# A nanobody against a DUF2284 domain-containing protein

The target is a DUF2284 domain-containing protein from Bacteroidales.

Target sequence: MEFHPCYTAEDFTASLPVSDYIARFRDVERIGNYCLACPNYGRSWGCPPFRFDVGEYFAEYTSALLVATKITPLVPNLPISDSMTLIRTERIRLEQRLLEMEHQYDGRAFTYVGSCLYCPKGTCTRTDGKPCRHPDLVRPSLEACGFDIVRTTSELFGIELKWGEEGRLPEYLTLVCGFFHNADNVIWNG

Starting nanobody, numbered sequentially along its chain: QLQLVETGGGLVKPGGSLRLSCVVSGFTLSSYSMAWVRQAPGKELEWVSSIDPDDGDTYYEDSVKGRFTISTDNAKNTLYLQMSSLKPEDTAVYYCARHDSSYSGSFRAHWGQGTQVTVSS

Here is the predicted structure of the unmutated complex.
Amino acid sequence: MEFHPCYTAEDFTASLPVSDYIARFRDVERIGNYCLACPNYGRSWGCPPFRFDVGEYFAEYTSALLVATKITPLVPNLPISDSMTLIRTERIRLEQRLLEMEHQYDGRAFTYVGSCLYCPKGTCTRTDGKPCRHPDLVRPSLEACGFDIVRTTSELFGIELKWGEEGRLPEYLTLVCGFFHNADNVIWNG
Amino acid sequence: QLQLVETGGGLVKPGGSLRLSCVVSGFTLSSYSMAWVRQAPGKELEWVSSIDPDDGDTYYEDSVKGRFTISTDNAKNTLYLQMSSLKPEDTAVYYCARHDSSYSGSFRAHWGQGTQVTVSS
């Protein structure tokens, strides 16, 4: 018998042309500057700077599916140390479905939300100059590709993205992933 | 009101030392990831050093490792960058930054106005 005893989770989806998503929500300079203050910059294979042309990562696709998962803890004001407990199960579910959809629809997933799921903390091979141990699983985040997630959540989903303050988690967490494709009819069933 | 104010920049000869200070107000310094980021003349912004609020771990860009030390004095709400063995290549405006996380993969940063460091003979 399995439960999620400490939170609820709800999925939201939106679809739009990739050209519209780029034109409305991509700002490489402004969004990229946030990454420069991040501890994972240059130390994780899922984070910038990338060794590939980011624009070419999604250039061949015409449609974007965006998936937001709103995670609401049952108890308010949890400490920041609880963040992984709240998000890990949902991240695994989202990433598995999105990677499956790459094969099913011949598309490209954006799944890296904050940190790597696949290697123990502090052990990424990027710090040693070695290839990723899991290149078949690791995908960049939308934000690392220059997309404004604050505006994505508010304008496409009506969800205000919340920030942790003073060592406490926000009221709810919002995981945002993407799937770029050329298929006529993509079904989200994650 | 959130503020970050950098001081301590100046002109120094190669091999010299400086200590930069960033006095913060409007938040508890120890509750946030803090960073130093610099911009040399005509160059892009470059991450220099970070300090993690959870465990106090420090991180350094390779070219400053062993020469620069990031630290905090939480009683004074002040972030420091102790710079030694300074080189002309370290000439830049140095910014203090607070890194905010949504704890769901999204980030933002709050910046000070910067302090100029010039390393010249």
């Amino acid at each position: 018998m399995e439960f999620h005893p400490c939170y609820t989770a709800e999925d939201f989806t939106a679809s739009l042309p990739v050209s519209d998503y780029i034109a409305r929500f991509r700002d490489v300079e402004r969004i990229g500057n946030y990454c420069l203050a991040c501890p994972n910059y240059g130390r994780s294979w899922g984070c910038p700077p990338f060794r590939f042309d980011v624009g070419e990562y999604f250039a061949e696709y015409t449609s974007a599916l965006l998936v937001a998962t709103k995670i609401t803890p049952l108890v308010p004001n949890l400490p920041i140390s609880d963040s992984m407990t709240l998000i890990r199960t949902e991240r695994i579910r989202l990433e598995q479905r999105l990677l499956e959809m790459e094969h099913q629809y011949d598309g490209r997933a954006f799944t890296y939300v904050g940190s790597c799921l696949y290697c123990p903390k502090g052990t990424c091979t990027r710090t040693d100059g070695k290839p990723c141990r899991h290149p078949d699983l690791v995908r960049p985040s939308l934000e690392a590709c220059g997309f404004d997630i604050v505006r994505t959540t508010s304008e496409l989903f009506g969800i205000e993205l919340k920030w942790g303050e003073e060592g406490r988690l926000p009221e709810y967490l919002t995981l945002v992933c993407g799937f770029f494709h050329n298929a006529d009819n993509v079904i989200w069933n994650g | 009101q959130l503020q970050l104010v950098e001081t301590g920049g100046g002109l120094v000869k190669p091999g010299g030392s400086l200590r930069l200070s960033c006095v913060v107000s409007g938040f508890t310094l120890s509750s946030y990831s803090m960073a130093w980021v610099r911009q040399a003349p005509g160059k892009e912004l470059e991450w220099v050093s970070s300090i993690d609020p959870d465990d106090g771990d420090t991180y350094y860009e390779d070219s400053v490792k062993g020469r620069f030390t990031i630290s905090t004095d939480n009683a004074k709400n002040t972030l420091y960058l102790q710079m030694s063995s300074l080189k002309p290549e370290d000439t830049a405006v140095y910014y203090c930054a607070r890194h905010d996380s949504s704890y769901s993969g999204s980030f933002r940063a709050h910046w000070g106005q910067g302090t100029q460091v010039t390393v010249s003979s």

All structures and outcomes here are computed predictions, untested by experiment.

## The CDR3 loop

Is the S101V candidate a better binder than the starting design?

Prediction: No, it is a poorer one. Valine keeps serine's backbone hydrogen bond with target Gly164. Other contacts rearrange, and binder Thr28 loses its backbone bond to target Glu166, so the branched side chain may shift how the binder sits.

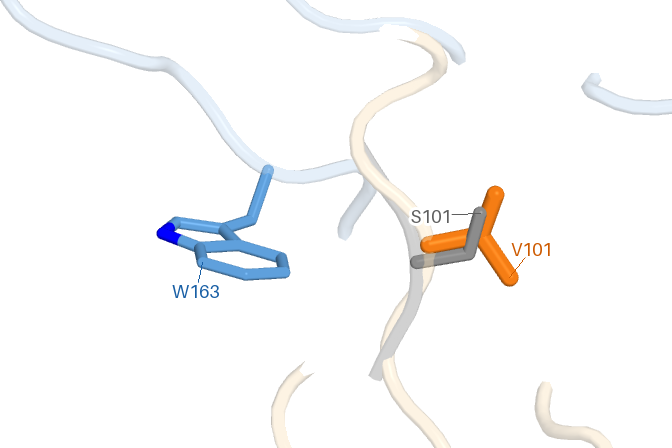
S101V beside target Trp163, with the old side chain gray, the new one orange and the target blue. These views use one predicted model apiece and draw its polar contacts as dashes; some don't hold up in repeat predictions, and the text doesn't count them.

Would S104G hurt how this binder sticks to the target?

Prediction: No, it should help, and this becomes the running best. Serine rests against target Leu173 and Thr174 and bonds to the Thr174 backbone. Glycine instead bonds backbone to backbone with target Val176, perhaps because the loop can now approach more closely. Binder Asp52 and Asp55 also gain salt bridges to target Lys121.

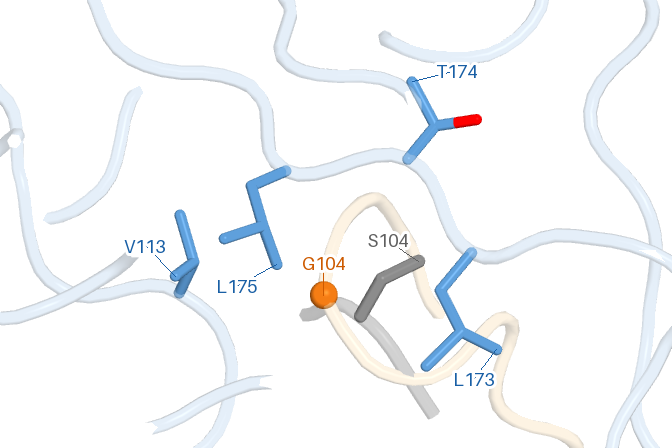
S104G with target Val113, Leu173, Thr174 and Leu175.

Would S102P with F107P bind better or worse than the running best?

Prediction: Worse. Binder position 102 leaves target Leu161 and Trp163 for Tyr112 and Val113. Proline at 107, lacking an amide hydrogen, loses the backbone bond to target Glu143, and binder Ser101 loses its bond with target Gly164. Either proline could be distorting the loop.

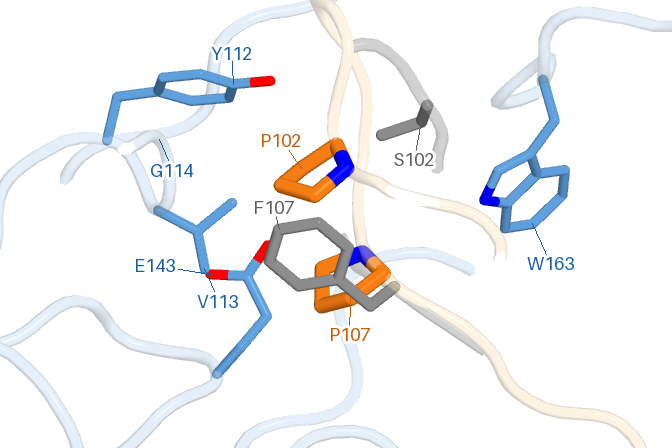
S102P and F107P near target Tyr112, Val113, Glu143 and Trp163, with the old binder laid onto the new pose.

Could R108L weaken the interaction with the target?

Prediction: Yes, likely by a lot. Arginine lies against target Trp163, and leucine keeps that contact while adding target Tyr34. The contacts do not explain the drop.

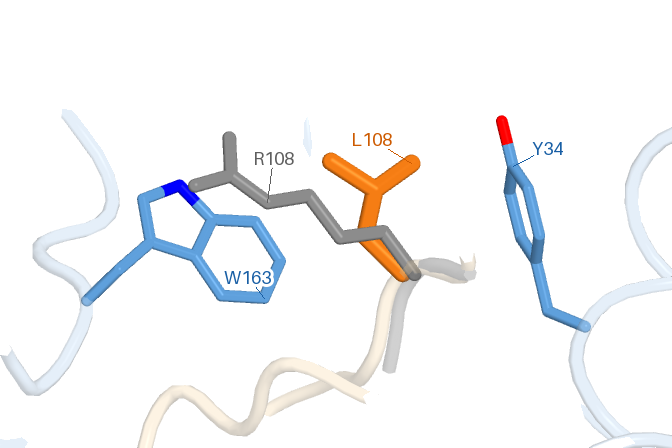
R108L with target Tyr34 and Trp163.

## CDR3 and its neighboring loops

What is the expected affinity change for Y59W, G105M and F107L together?

Prediction: A large decrease. In CDR2, Trp59 adds target Arg43 to an existing Pro39 contact, while binder Leu107 gains packing against target Cys35, Cys38 and Glu143. Binder Met105 touches target Leu161, Thr174 and Leu175 but gives up glycine's backbone bond with Thr174. Extra packing may not repay that loss, though no single mutation can be blamed.

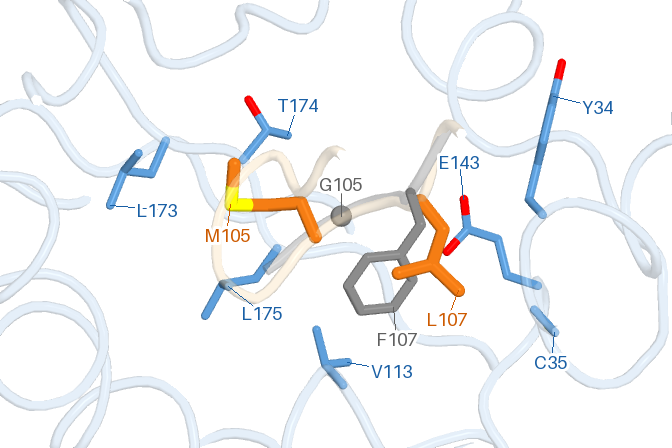
G105M and F107L with target Cys35, Glu143, Thr174 and Leu175.

Does the candidate with S102F, R108L and A109I bind better than the running best?

Prediction: No, it binds far more poorly. The original residues cover target Leu161, Trp163 and Tyr34. The candidate cannot be placed reliably, so its contacts are unknown, though R108L was already damaging alone.

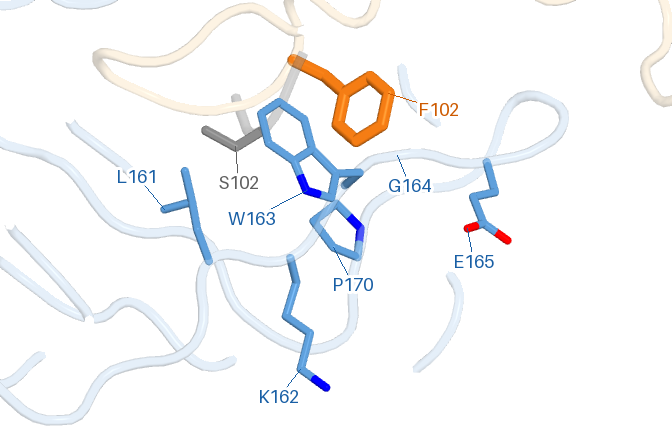
S102F near target Leu161 and Trp163, with the candidate laid onto the earlier design's pose.

Would T28S loosen the binder's hold on the target?

Prediction: No, likely no real effect, and Thr28 stays. Both residues at this CDR1 position hydrogen-bond to target Glu166 through backbone and side chain, suggesting that threonine's methyl group matters little.

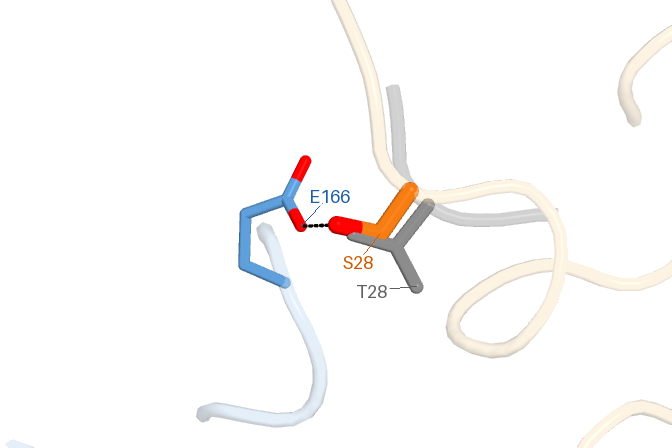
T28S with target Glu166.

Would the G104I candidate bind better or worse than the running best?

Prediction: Far worse. Isoleucine touches target Leu173 but forfeits the backbone bond with target Val176, and CDR1 loses several contacts with target Glu166. A bulky side chain here plausibly displaces the loop.

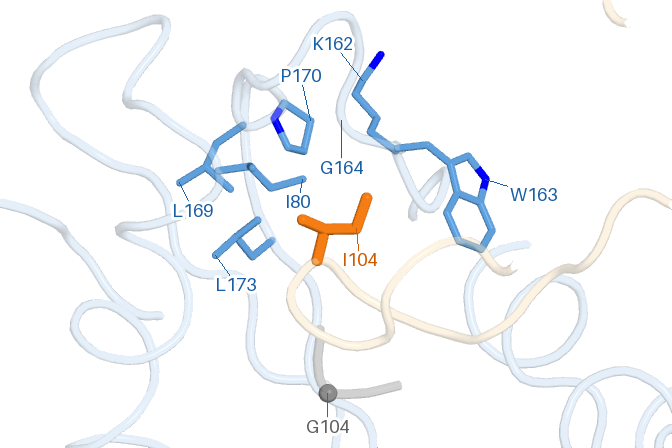
G104I near target Trp163, Pro170 and Leu173, with the old binder laid onto the new pose.

## CDR2 and CDR3

Could P53K with F107N weaken the interaction?

Prediction: Unlikely; the pair should strengthen it, and both mutations carry forward. Binder Lys53 reaches target Ile80, whereas proline had no steady partner. Binder Asn107 keeps the backbone bond to target Glu143, adds a side-chain bond to that acidic residue, and touches target Tyr34 and Cys38. Either mutation could supply the gain.

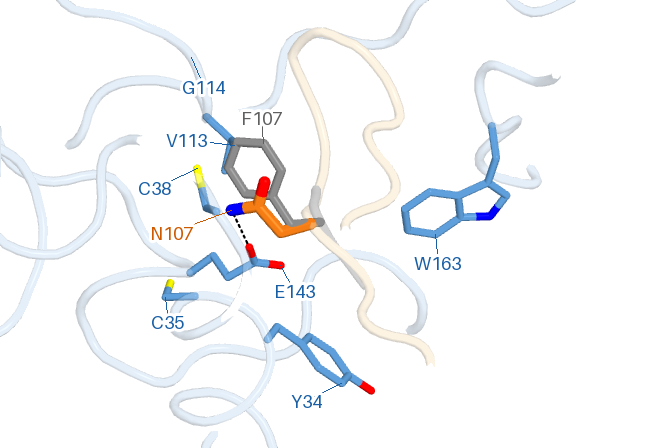
F107N with target Tyr34, Cys38 and Glu143.

What affinity change is expected from H99W with G104S?

Prediction: A large decrease. Tryptophan meets the same target residues as histidine: Ala37, Cys38 and Pro39. Binder Ser104 only grazes the target, losing glycine's backbone bonds with target Val113 and Val176. That fits the earlier preference for glycine, although tryptophan may also contribute.

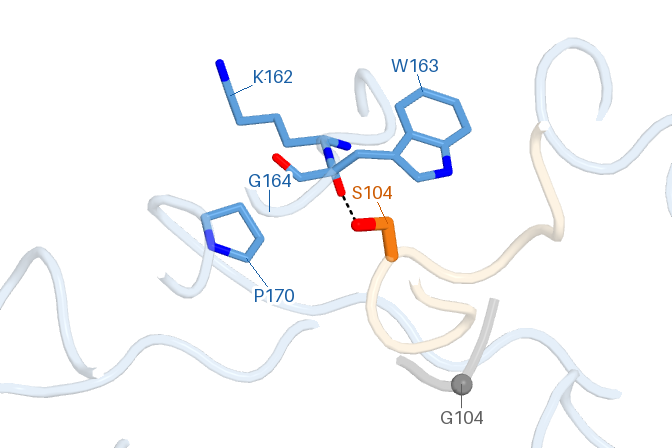
G104S near target Lys162 and Trp163, with the old binder laid onto the new pose.

Is the candidate with D54G and S106G a better binder than the running best?

Prediction: No, they are on par, so neither mutation is kept. Binder position 54 loses its salt bridge to target Lys121. Position 106 trades a hydrogen bond to target Glu143 and packing against target Trp163 for glancing contacts. These interactions seem dispensable, unless other effects offset their loss.

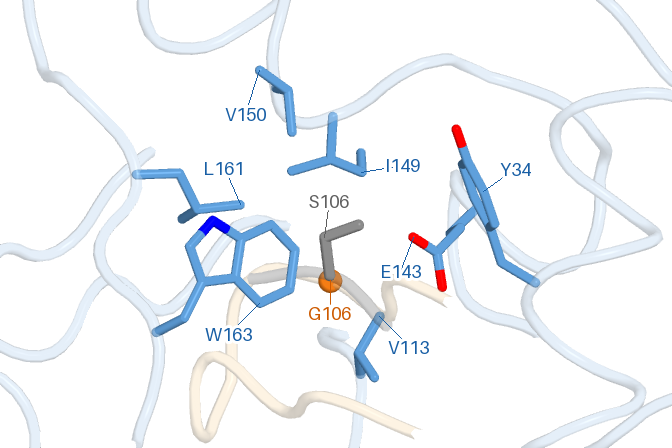
S106G with target Glu143, Ile149, Leu161 and Trp163.

Would G105F hurt binding?

Prediction: Yes, severely. Phenylalanine lies against target Val113, Leu175 and Val176, but glycine's backbone bond with target Thr174 disappears, as does the bond between binder Ser101 and target Gly164. As with methionine, bulk here appears to disrupt backbone pairing.

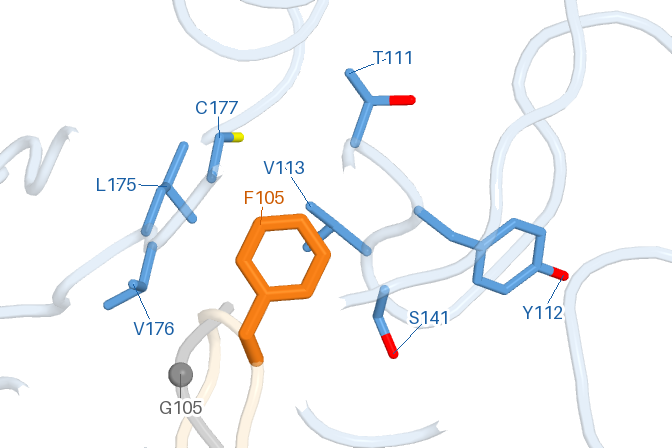
G105F with target Val113, Leu175 and Val176.

Would Y103Q with G104I bind better or worse than the running best?

Prediction: Worse. Binder Tyr103 fills a largely hydrophobic patch that includes target Ile80, Leu169, Pro170 and Leu173. Glutamine exchanges that packing for hydrogen bonds to target Ser83 and Tyr112. Binder Ile104 contacts target Tyr112 and Leu173 but loses the bonds with Val113 and Val176. Both exchanges may be costly.

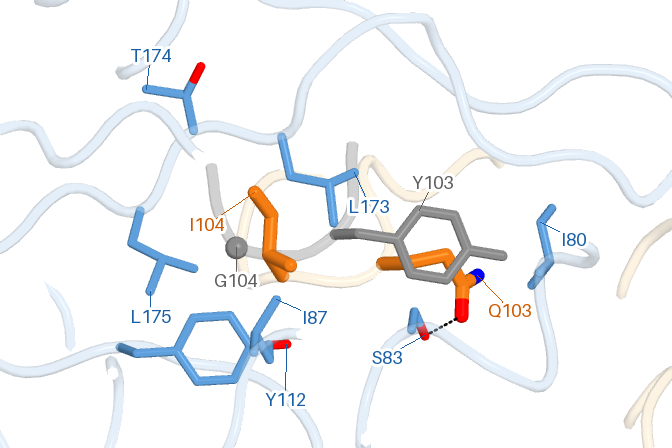
Y103Q and G104I with target Ile80, Ser83, Tyr112 and Leu173.

Could G104S with R108I weaken the interaction?

Prediction: Yes, it likely weakens it greatly. Binder Ser104 bonds to target Thr174 in place of glycine's two backbone bonds. Binder Ile108 touches target Tyr34 and Trp163, as leucine did. Both mutations echo earlier unfavorable residues, but their shares cannot be separated.

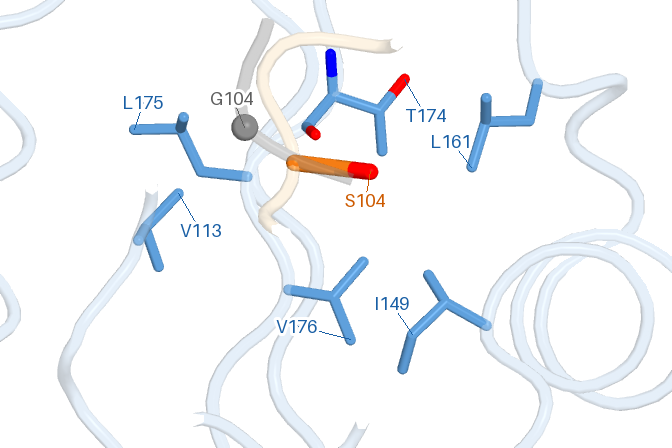
G104S with target Val113, Thr174 and Val176.

What is the expected affinity change for D55N, N107K and R108S together?

Prediction: An increase, and all three are kept. Binder position 55 gives up its salt bridge to target Lys121. Binder Lys107 loses asparagine's side-chain bond to target Glu143, keeps the backbone bond, and lies along target Cys35 and Cys38. Binder Ser108 touches target Tyr34 and Trp163. Lysine's charge may suit the nearby glutamate, and arginine at 108 appears replaceable, but the contacts do not settle what helps.

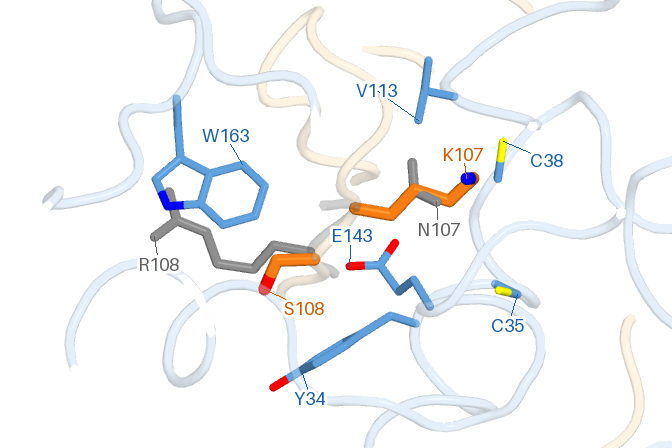
N107K and R108S with target Tyr34, Cys35, Cys38, Glu143 and Trp163.

## The whole interface

The overall best design carries P53K, D55N, S104G, F107K and R108S. It is predicted to bind far better than the start, with a confidently modelled interface.

Final sequence: QLQLVETGGGLVKPGGSLRLSCVVSGFTLSSYSMAWVRQAPGKELEWVSSIDKDNGDTYYEDSVKGRFTISTDNAKNTLYLQMSSLKPEDTAVYYCARHDSSYGGSKSAHWGQGTQVTVSS

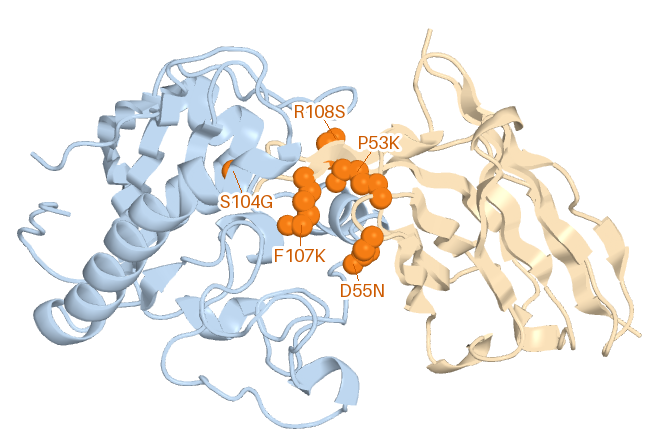
The final complex, with the target pale blue, the binder pale orange and side chains that differ from the start as orange spheres.

The predictions favor an interface built around CDR3. Binder Tyr103 offers an aromatic ring to the patch around target Ile80 and Leu169, while serines at 102, 106 and 108 surround target Trp163. Binder positions 101 and 107 make backbone bonds to target Gly164 and Glu143, and both improving candidates that changed 107 placed a polar residue there, asparagine or lysine. In CDR1, either threonine or serine at 28 serves target Glu166. Individual CDR2 salt bridges to target Lys121 look optional.

Above all, the predictions favor glycine at binder positions 104 and 105, apparently to let the backbone approach the target. They disfavor valine at 101, paired prolines at 102 and 107, bulk at 104 or 105, and leucine or possibly isoleucine at 108, even where these add hydrophobic contacts.